The starting design is a 68-residue minibinder with three helices, and its target is a DUF4180 domain-containing protein from Spirochaetia.

Target sequence: MRFEIIERQGMSIARVKSHHVLIRDVDTALDLMADAYYQAKTRRLILDADAFDPRFFDLSTRLAGDILQKFVTYSVKLAIVGSFSQVTSKSLRDFIRESNQGTDIFFCNSDDEAVQRLAM

Starting binder sequence: MEKMTIKELYREFEKYFFEFNPDDPEIDEAAASYYDQFKELRKSSSSDPEEFVERLRELLEEFIKAMQ

Backbone model:
Amino acid sequence: MRFEIIERQGMSIARVKSHHVLIRDVDTALDLMADAYYQAKTRRLILDADAFDPRFFDLSTRLAGDILQKFVTYSVKLAIVGSFSQVTSKSLRDFIRESNQGTDIFFCNSDDEAVQRLAM
Amino acid sequence: MEKMTIKELYREFEKYFFEFNPDDPEIDEAAASYYDQFKELRKSSSSDPEEFVERLRELLEEFIKAMQ
């Protein structure tokens, strides 16, 4: 796991890169938030969609709700980068749309979009 | 910390790490060390449940004291 620090508009953003799944449950999400704060001194994270256990994107598992609630609770802003324009599930599309209307959790199709959303 | 469940102990550790961290470099370094110890202890949680609870309680008490 590697943190690339992006400085934008006076804000530090940690871009997390990994060759394997990093977030499998609430405990691993909290561990990543802690590592980002200690190593990068930021509460603004960018993750690839591939860094999440696939069950995260199956809303019936409640995994997304449980994990993302911790990000919101501890004021950690998160952008997830993936091919979200290709999502076919109506419930997941609605979830993504509602999340993107907020200020904390963003589902983005590119790193540039993710940096833009987190720097605001 | 009488009779706290494992779930309650985890919640208290989470609370002290994420809610009471004051953005002080010396405190941040200490908090990171305690969080690493918490992660290591969590990996060994299947060996003896009663011993695990006792060790987790002791770690939490030290962490709370260090954060004050």

All structures and verdicts on binding here come from computation, not from experiment.

The binder lays its first two helices against a mostly helical face of the target. From the first helix, Phe17 and Phe18 cover a hydrophobic patch formed by the target's Leu30, Met33, Ala34 and Tyr74, while Glu14 pairs with the target's Lys70. From the second, Lys39 and Arg42 form salt bridges with the target's Asp35 and Asp31. This design is the current lead until a variant outperforms it.

What happens with F17L and S44T, when the binder's Phe17 rests on the target's Ala34 and Ser44 makes no lasting contact? The variant is a poorer predicted binder and cannot be placed reliably on the target. Leucine may cover Ala34 less well in this arrangement, though the two mutations cannot be judged separately.

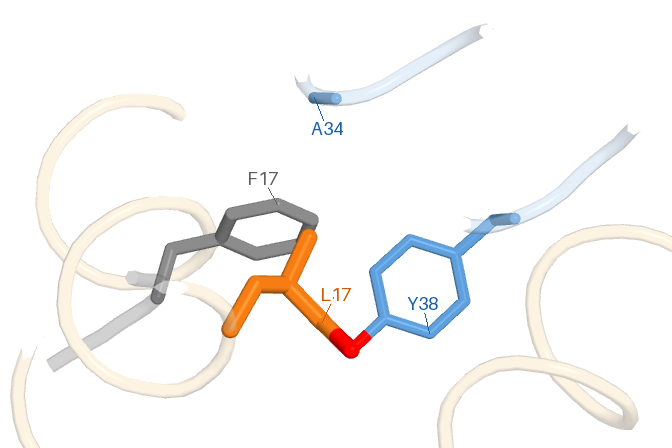
F17L is shown near the target's Ala34 and Tyr38, with the old side chain gray, the new one orange and target residues blue. Dashes in these pictures mark polar contacts in a single prediction; a bond that most other predictions lack is treated as absent in the text.

Does E26V matter, given that Glu26 in the binder's second helix has no steady partner on the target? The modelled interface improves, and this variant becomes the current lead. Val26 also stays clear of the target, but the binder's Asp28 now lies against the target's Tyr38. The benefit is presumably indirect, perhaps a small adjustment in how the helix sits.

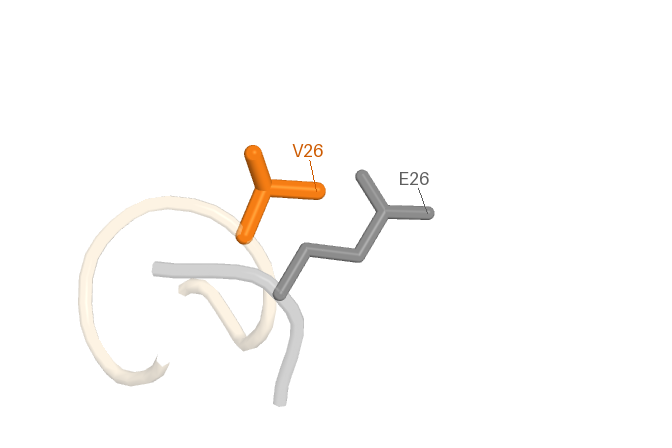
E26V is shown with no target residue near enough to be drawn.

How does F18L fare, replacing the binder ring that touches the target's Leu30, Met33, Ala34 and Tyr74? It is predicted to be strongly deleterious, and no clear binding mode emerges. With its present neighbours, position 18 seems to need the reach of phenylalanine to span the patch.

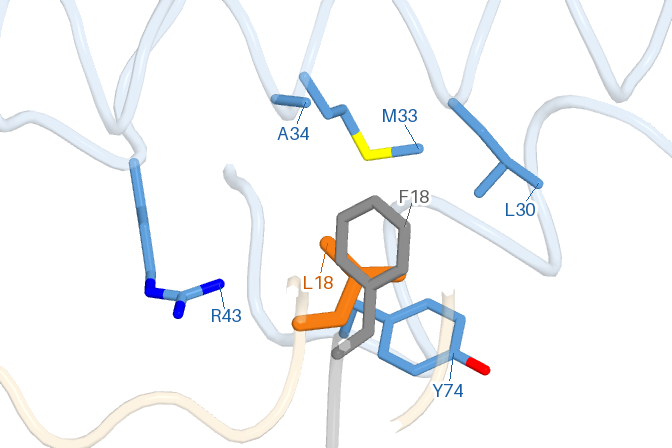
F18L is shown among the target's Leu30, Met33, Ala34, Arg43 and Tyr74.

What about K15E with K65A, where the binder's Lys15 only grazes the target's Tyr74 and Lys65 is away from the interface? The modelled interface deteriorates, and the binder's placement becomes uncertain. Such sparse contacts do not explain the loss.

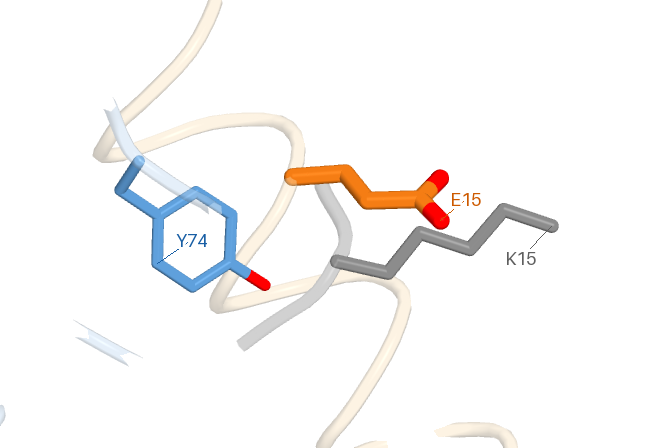
K15E is shown beside the target's Tyr74.

What comes of combining K7R, E14L and A32S? The binder's Lys7 has no steady contact, and Ala32 sits against the target's Tyr38. Glu14 touches the target's Leu30, forms a salt bridge with Lys70 and hydrogen-bonds to Tyr74. The set is predicted to destabilize the complex severely, leaving no dependable arrangement. Losing the polar links of Glu14 could contribute, as could putting a hydroxyl against the Tyr38 ring.

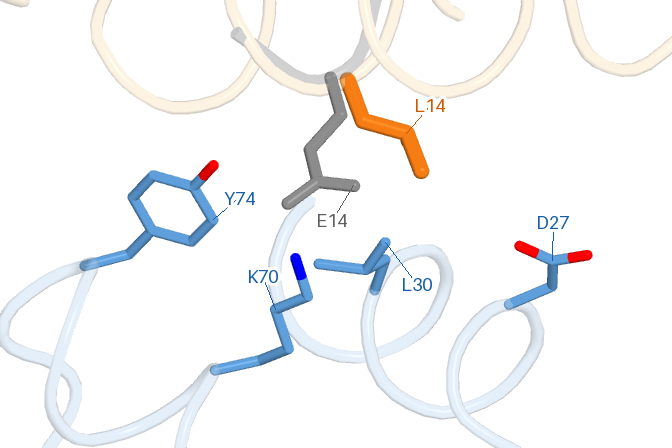
E14L, with the variant overlaid on the earlier design's pose, is shown near the target's Asp27, Leu30, Lys70 and Tyr74.

How does the binder respond to F17S and Y35F? In the current lead, Phe17 touches the target's Ala34 and Tyr38, while the binder's Tyr35 lies against Ala34 and Asp31 and hydrogen-bonds to the latter. The result is a much poorer predicted binder with no settled position. Serine gives up hydrophobic surface and phenylalanine lacks the hydroxyl for that hydrogen bond, so either may be responsible.

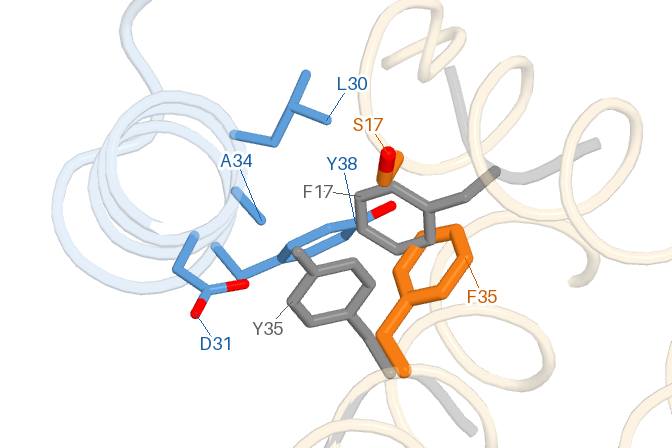
Y35F and F17S, overlaid on the earlier design's pose, are shown with the target's Leu30, Asp31, Ala34 and Tyr38.

What if K15E comes with R42K and M67L? The binder's Lys15 brushes the target's Tyr74, Arg42 pairs with the target's Asp31, and Met67 has no lasting contact. The modelled interface deteriorates sharply, and the docking is unreliable. Lysine keeps the charge but may not reproduce arginine's reach and geometry, although K15E, now present in two unsuccessful variants, is also a suspect.

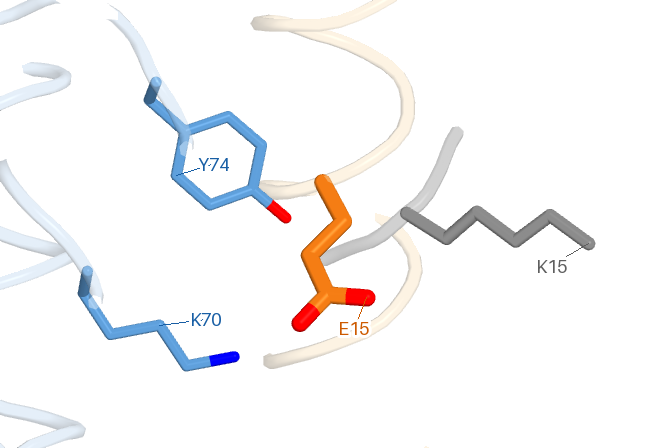
K15E is shown with the target's Lys70 and Tyr74.

What does E14L do alone, replacing the binder glutamate that meets the target's Leu30, Lys70 and Tyr74? It is predicted to be strongly deleterious, with no trustworthy placement. Leucine can form neither the salt bridge nor the hydrogen bond, and in the present arrangement it apparently gains nothing to compensate.

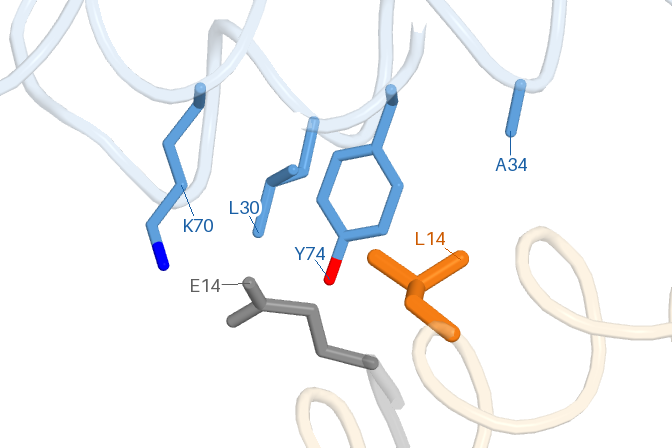
E14L is shown with the target's Leu30, Ala34, Lys70 and Tyr74.

How do F17L, F18L and A32S behave together? The binder's two phenylalanines cover the target from Leu30 to Tyr38, along with Tyr74, and Ala32 also meets Tyr38. This is a poorer predicted binder, again without a defined position. The loss is milder than with F18L alone, which suggests that these effects do not simply add up.

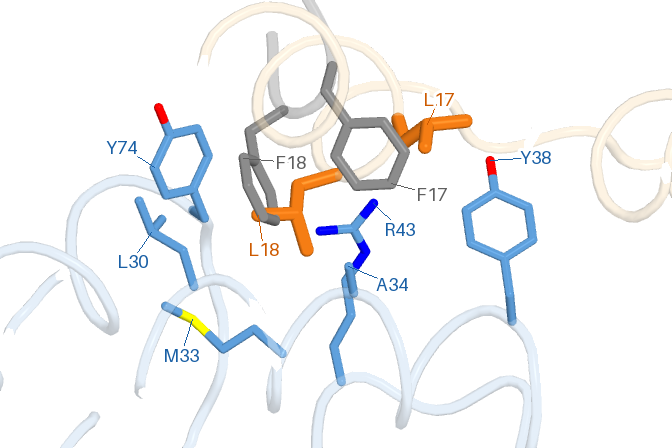
F18L and F17L are shown against the target's Leu30, Met33, Ala34, Tyr38, Arg43 and Tyr74.

What follows from F17M, F20L and A32L? The binder's Phe17 touches the target's Ala34 and Tyr38, Ala32 touches Tyr38, and Phe20, in a loop, has no steady partner. The mutations are predicted to destabilize the complex greatly, and the model finds no convincing fit. Leucine may be too bulky where alanine sat close to Tyr38, but the other changes could matter too.

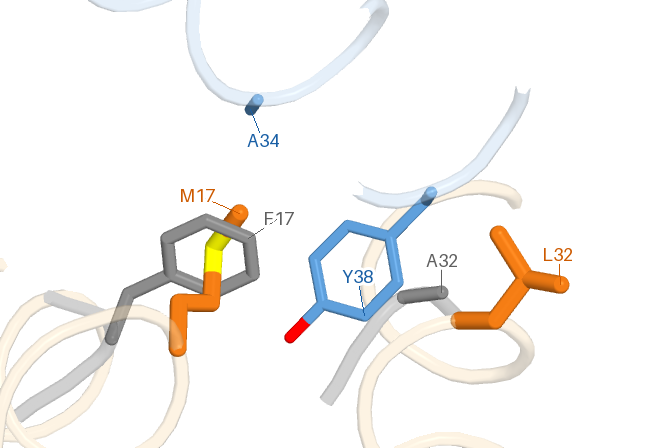
F17M and A32L are shown near the target's Ala34 and Tyr38.

And F17V with Y35H and K39H? Besides Phe17, this replaces the binder's Tyr35, which hydrogen-bonds to the target's Asp31, and Lys39, which lies against Asp31 and pairs with Asp35. The modelled interface deteriorates badly, leaving the binder's position unresolved. Histidine is shorter than either residue and mostly uncharged at neutral pH, so it probably serves these aspartates poorly. Valine also offers less surface at position 17.

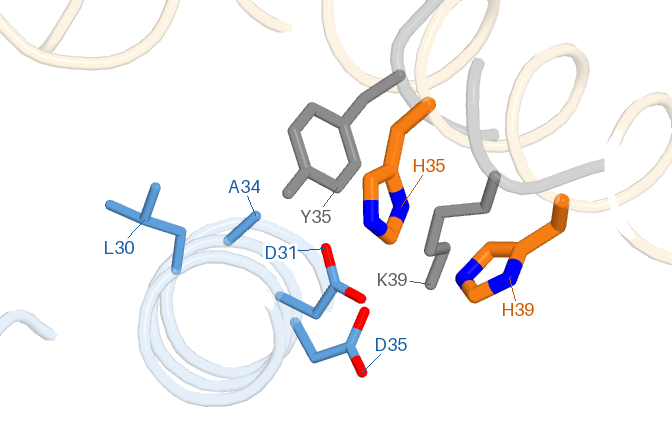
Y35H and K39H, overlaid on the earlier design's pose, are shown with the target's Leu30, Asp31, Ala34 and Asp35.

Where do E19G and F20A lead, at the end of the binder's first helix, where Glu19 skims the target's Tyr74 and Phe20 has no lasting contact? The variant is a better predicted binder and takes over as the current lead. The new residues add no contacts, but the binder shifts: its Arg11 gains a salt bridge with the target's Asp27, and its Asp28 leaves Tyr38. Smaller residues at this turn may let the helices settle differently, though neither mutation can be credited alone.

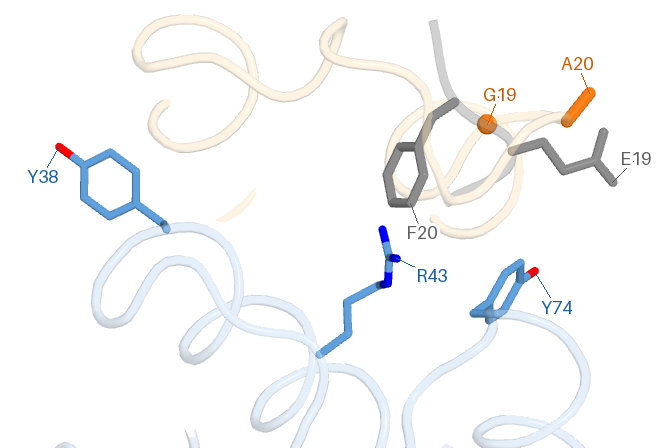
E19G and F20A are shown with the target's Tyr38, Arg43 and Tyr74.

What is the effect of Y10F, I27L and E29Y? The binder's Ile27 rests on the target's Tyr37, while Tyr10 and Glu29 lightly touch the target's Asp27 and Tyr38, respectively. The combination is predicted to be highly deleterious and yields no reliable complex. Reshaping the surface that faces the two target tyrosines may be the trouble, but the contacts single out no cause.

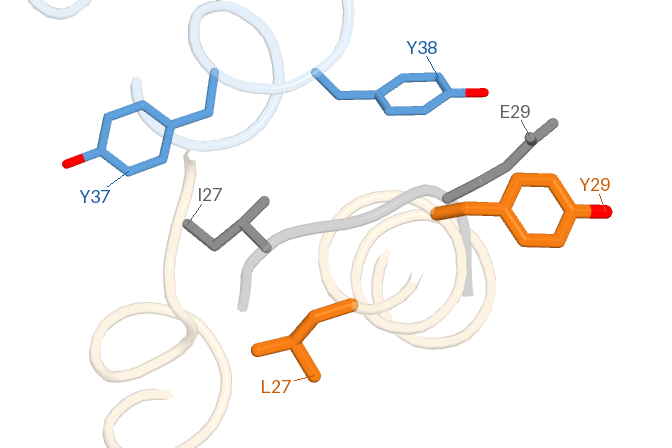
I27L and E29Y, overlaid on the earlier design's pose, are shown by the target's Tyr37 and Tyr38.

How do E14R and Y35W play out, with the binder's Glu14 still linked to the target's Lys70 and Tyr74, and its Tyr35 to Asp31? The variant is a far poorer predicted binder, with an uncertain position. Arginine would bring a positive charge near Lys70, and tryptophan may not fit the space that tyrosine occupied.

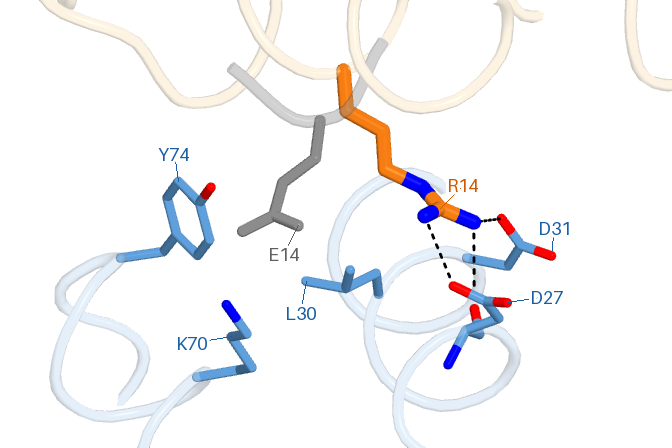
E14R is shown near the target's Asp27, Leu30, Asp31, Lys70 and Tyr74.

What about E14L, F17L and F18L at once? The binder's Glu14 holds the target's Lys70 and Tyr74, Phe17 sits on Ala34, and Phe18 spans the hydrophobic patch. The modelled interface improves greatly, making this the current lead.

The binder shifts again. Its Leu14 lies against the target's Leu30 and Asp31. Leu17 meets the target's Tyr38, and Leu18 keeps the patch of Leu30, Met33, Ala34 and Tyr74. These two also form backbone hydrogen bonds, to Tyr38 and Arg43 respectively. The binder's Pro22 and Asp28 engage the target's Tyr37, and Ala31 reaches Tyr38. Meanwhile, its Tyr35 lets go of Asp31, and its Arg11 escapes the like charge of Lys70.

Each of these leucines appeared earlier in unsuccessful variants. Together they probably permit a snug new fit that partial changes could not reach, and the earlier E19G and F20A may also be required.

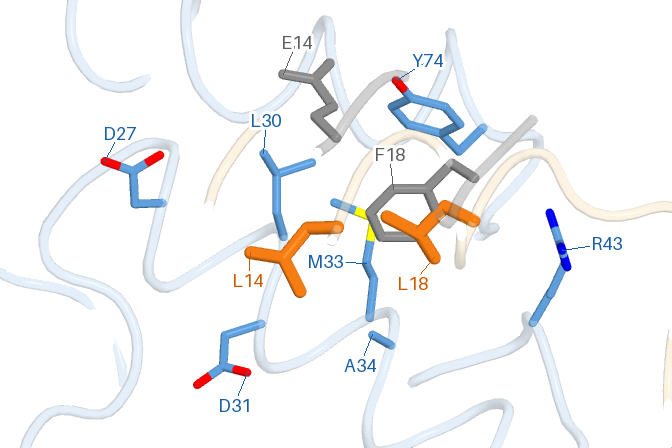
F18L and E14L are shown with the target's Asp27, Leu30, Asp31, Met33, Ala34, Arg43 and Tyr74.

Does F52Y make a difference, in the binder's third helix, where Phe52 has no steady contact with the target? It is predicted to stabilize the complex and is kept in the current lead. Tyr52 does not engage the target either, so the contacts leave this gain unexplained.

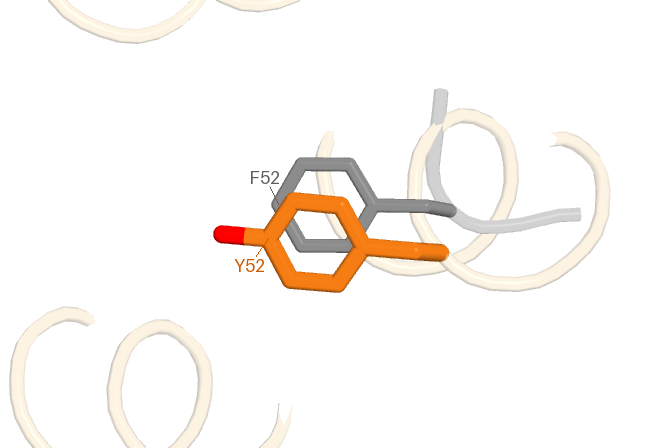
F52Y is shown with no target residue close enough to appear.

What does A31F do where the binder's Ala31 sits against the target's Tyr38? The modelled interface deteriorates steeply, and the binder no longer finds a well-defined position. The ring most likely has no room in a spot that a methyl group already fills.

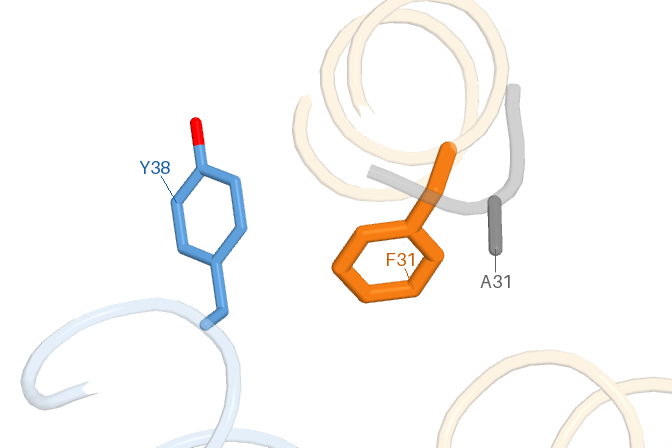
A31F is shown beside the target's Tyr38.

The best design overall carries E14L, F17L, F18L, E19G, F20A, E26V and F52Y. It is a far better predicted binder than the starting design, and its interface is modelled with confidence.

Final binder sequence: MEKMTIKELYREFLKYLLGANPDDPVIDEAAASYYDQFKELRKSSSSDPEEYVERLRELLEEFIKAMQ

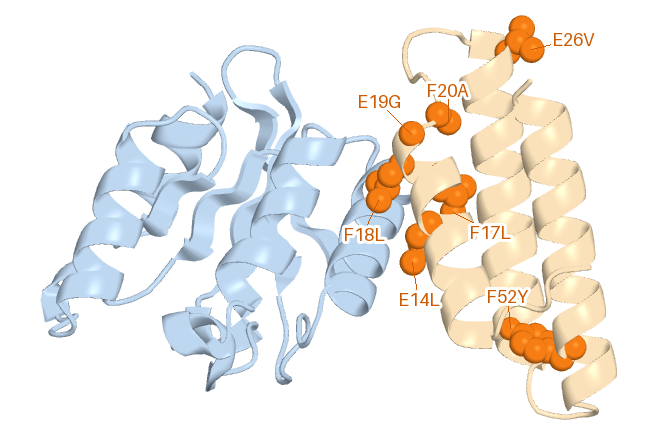
The whole final complex is shown with the target pale blue, the binder pale orange and the side chains that differ from the start as orange spheres.

Against this target, the predictions favor a hydrophobic centre with leucines at binder positions 14, 17 and 18, covering the target's Leu30, Met33, Ala34, Tyr38 and Tyr74. These are favored as a set, on a binder with small residues at 19 and 20. The target's Tyr38 appears to suit the small Ala31 and Ala32, while its Tyr37 is met by Pro22 and a hydrogen bond from Asp28. The binder's Tyr35 also lies against Tyr38 and hydrogen-bonds to the target's Asp35 and Gln39.

Around that centre, the favored design answers the target's acids with positive side chains: Lys7 and Arg11 for Asp27, Arg42 for Asp31, and Lys39 for Asp35. The predictions argue against bulk at binder position 31 and against introducing the leucines piecemeal. Less firmly, since those mutations came in groups, they discourage changing Lys15, Ala32, Tyr35, Lys39 or Arg42.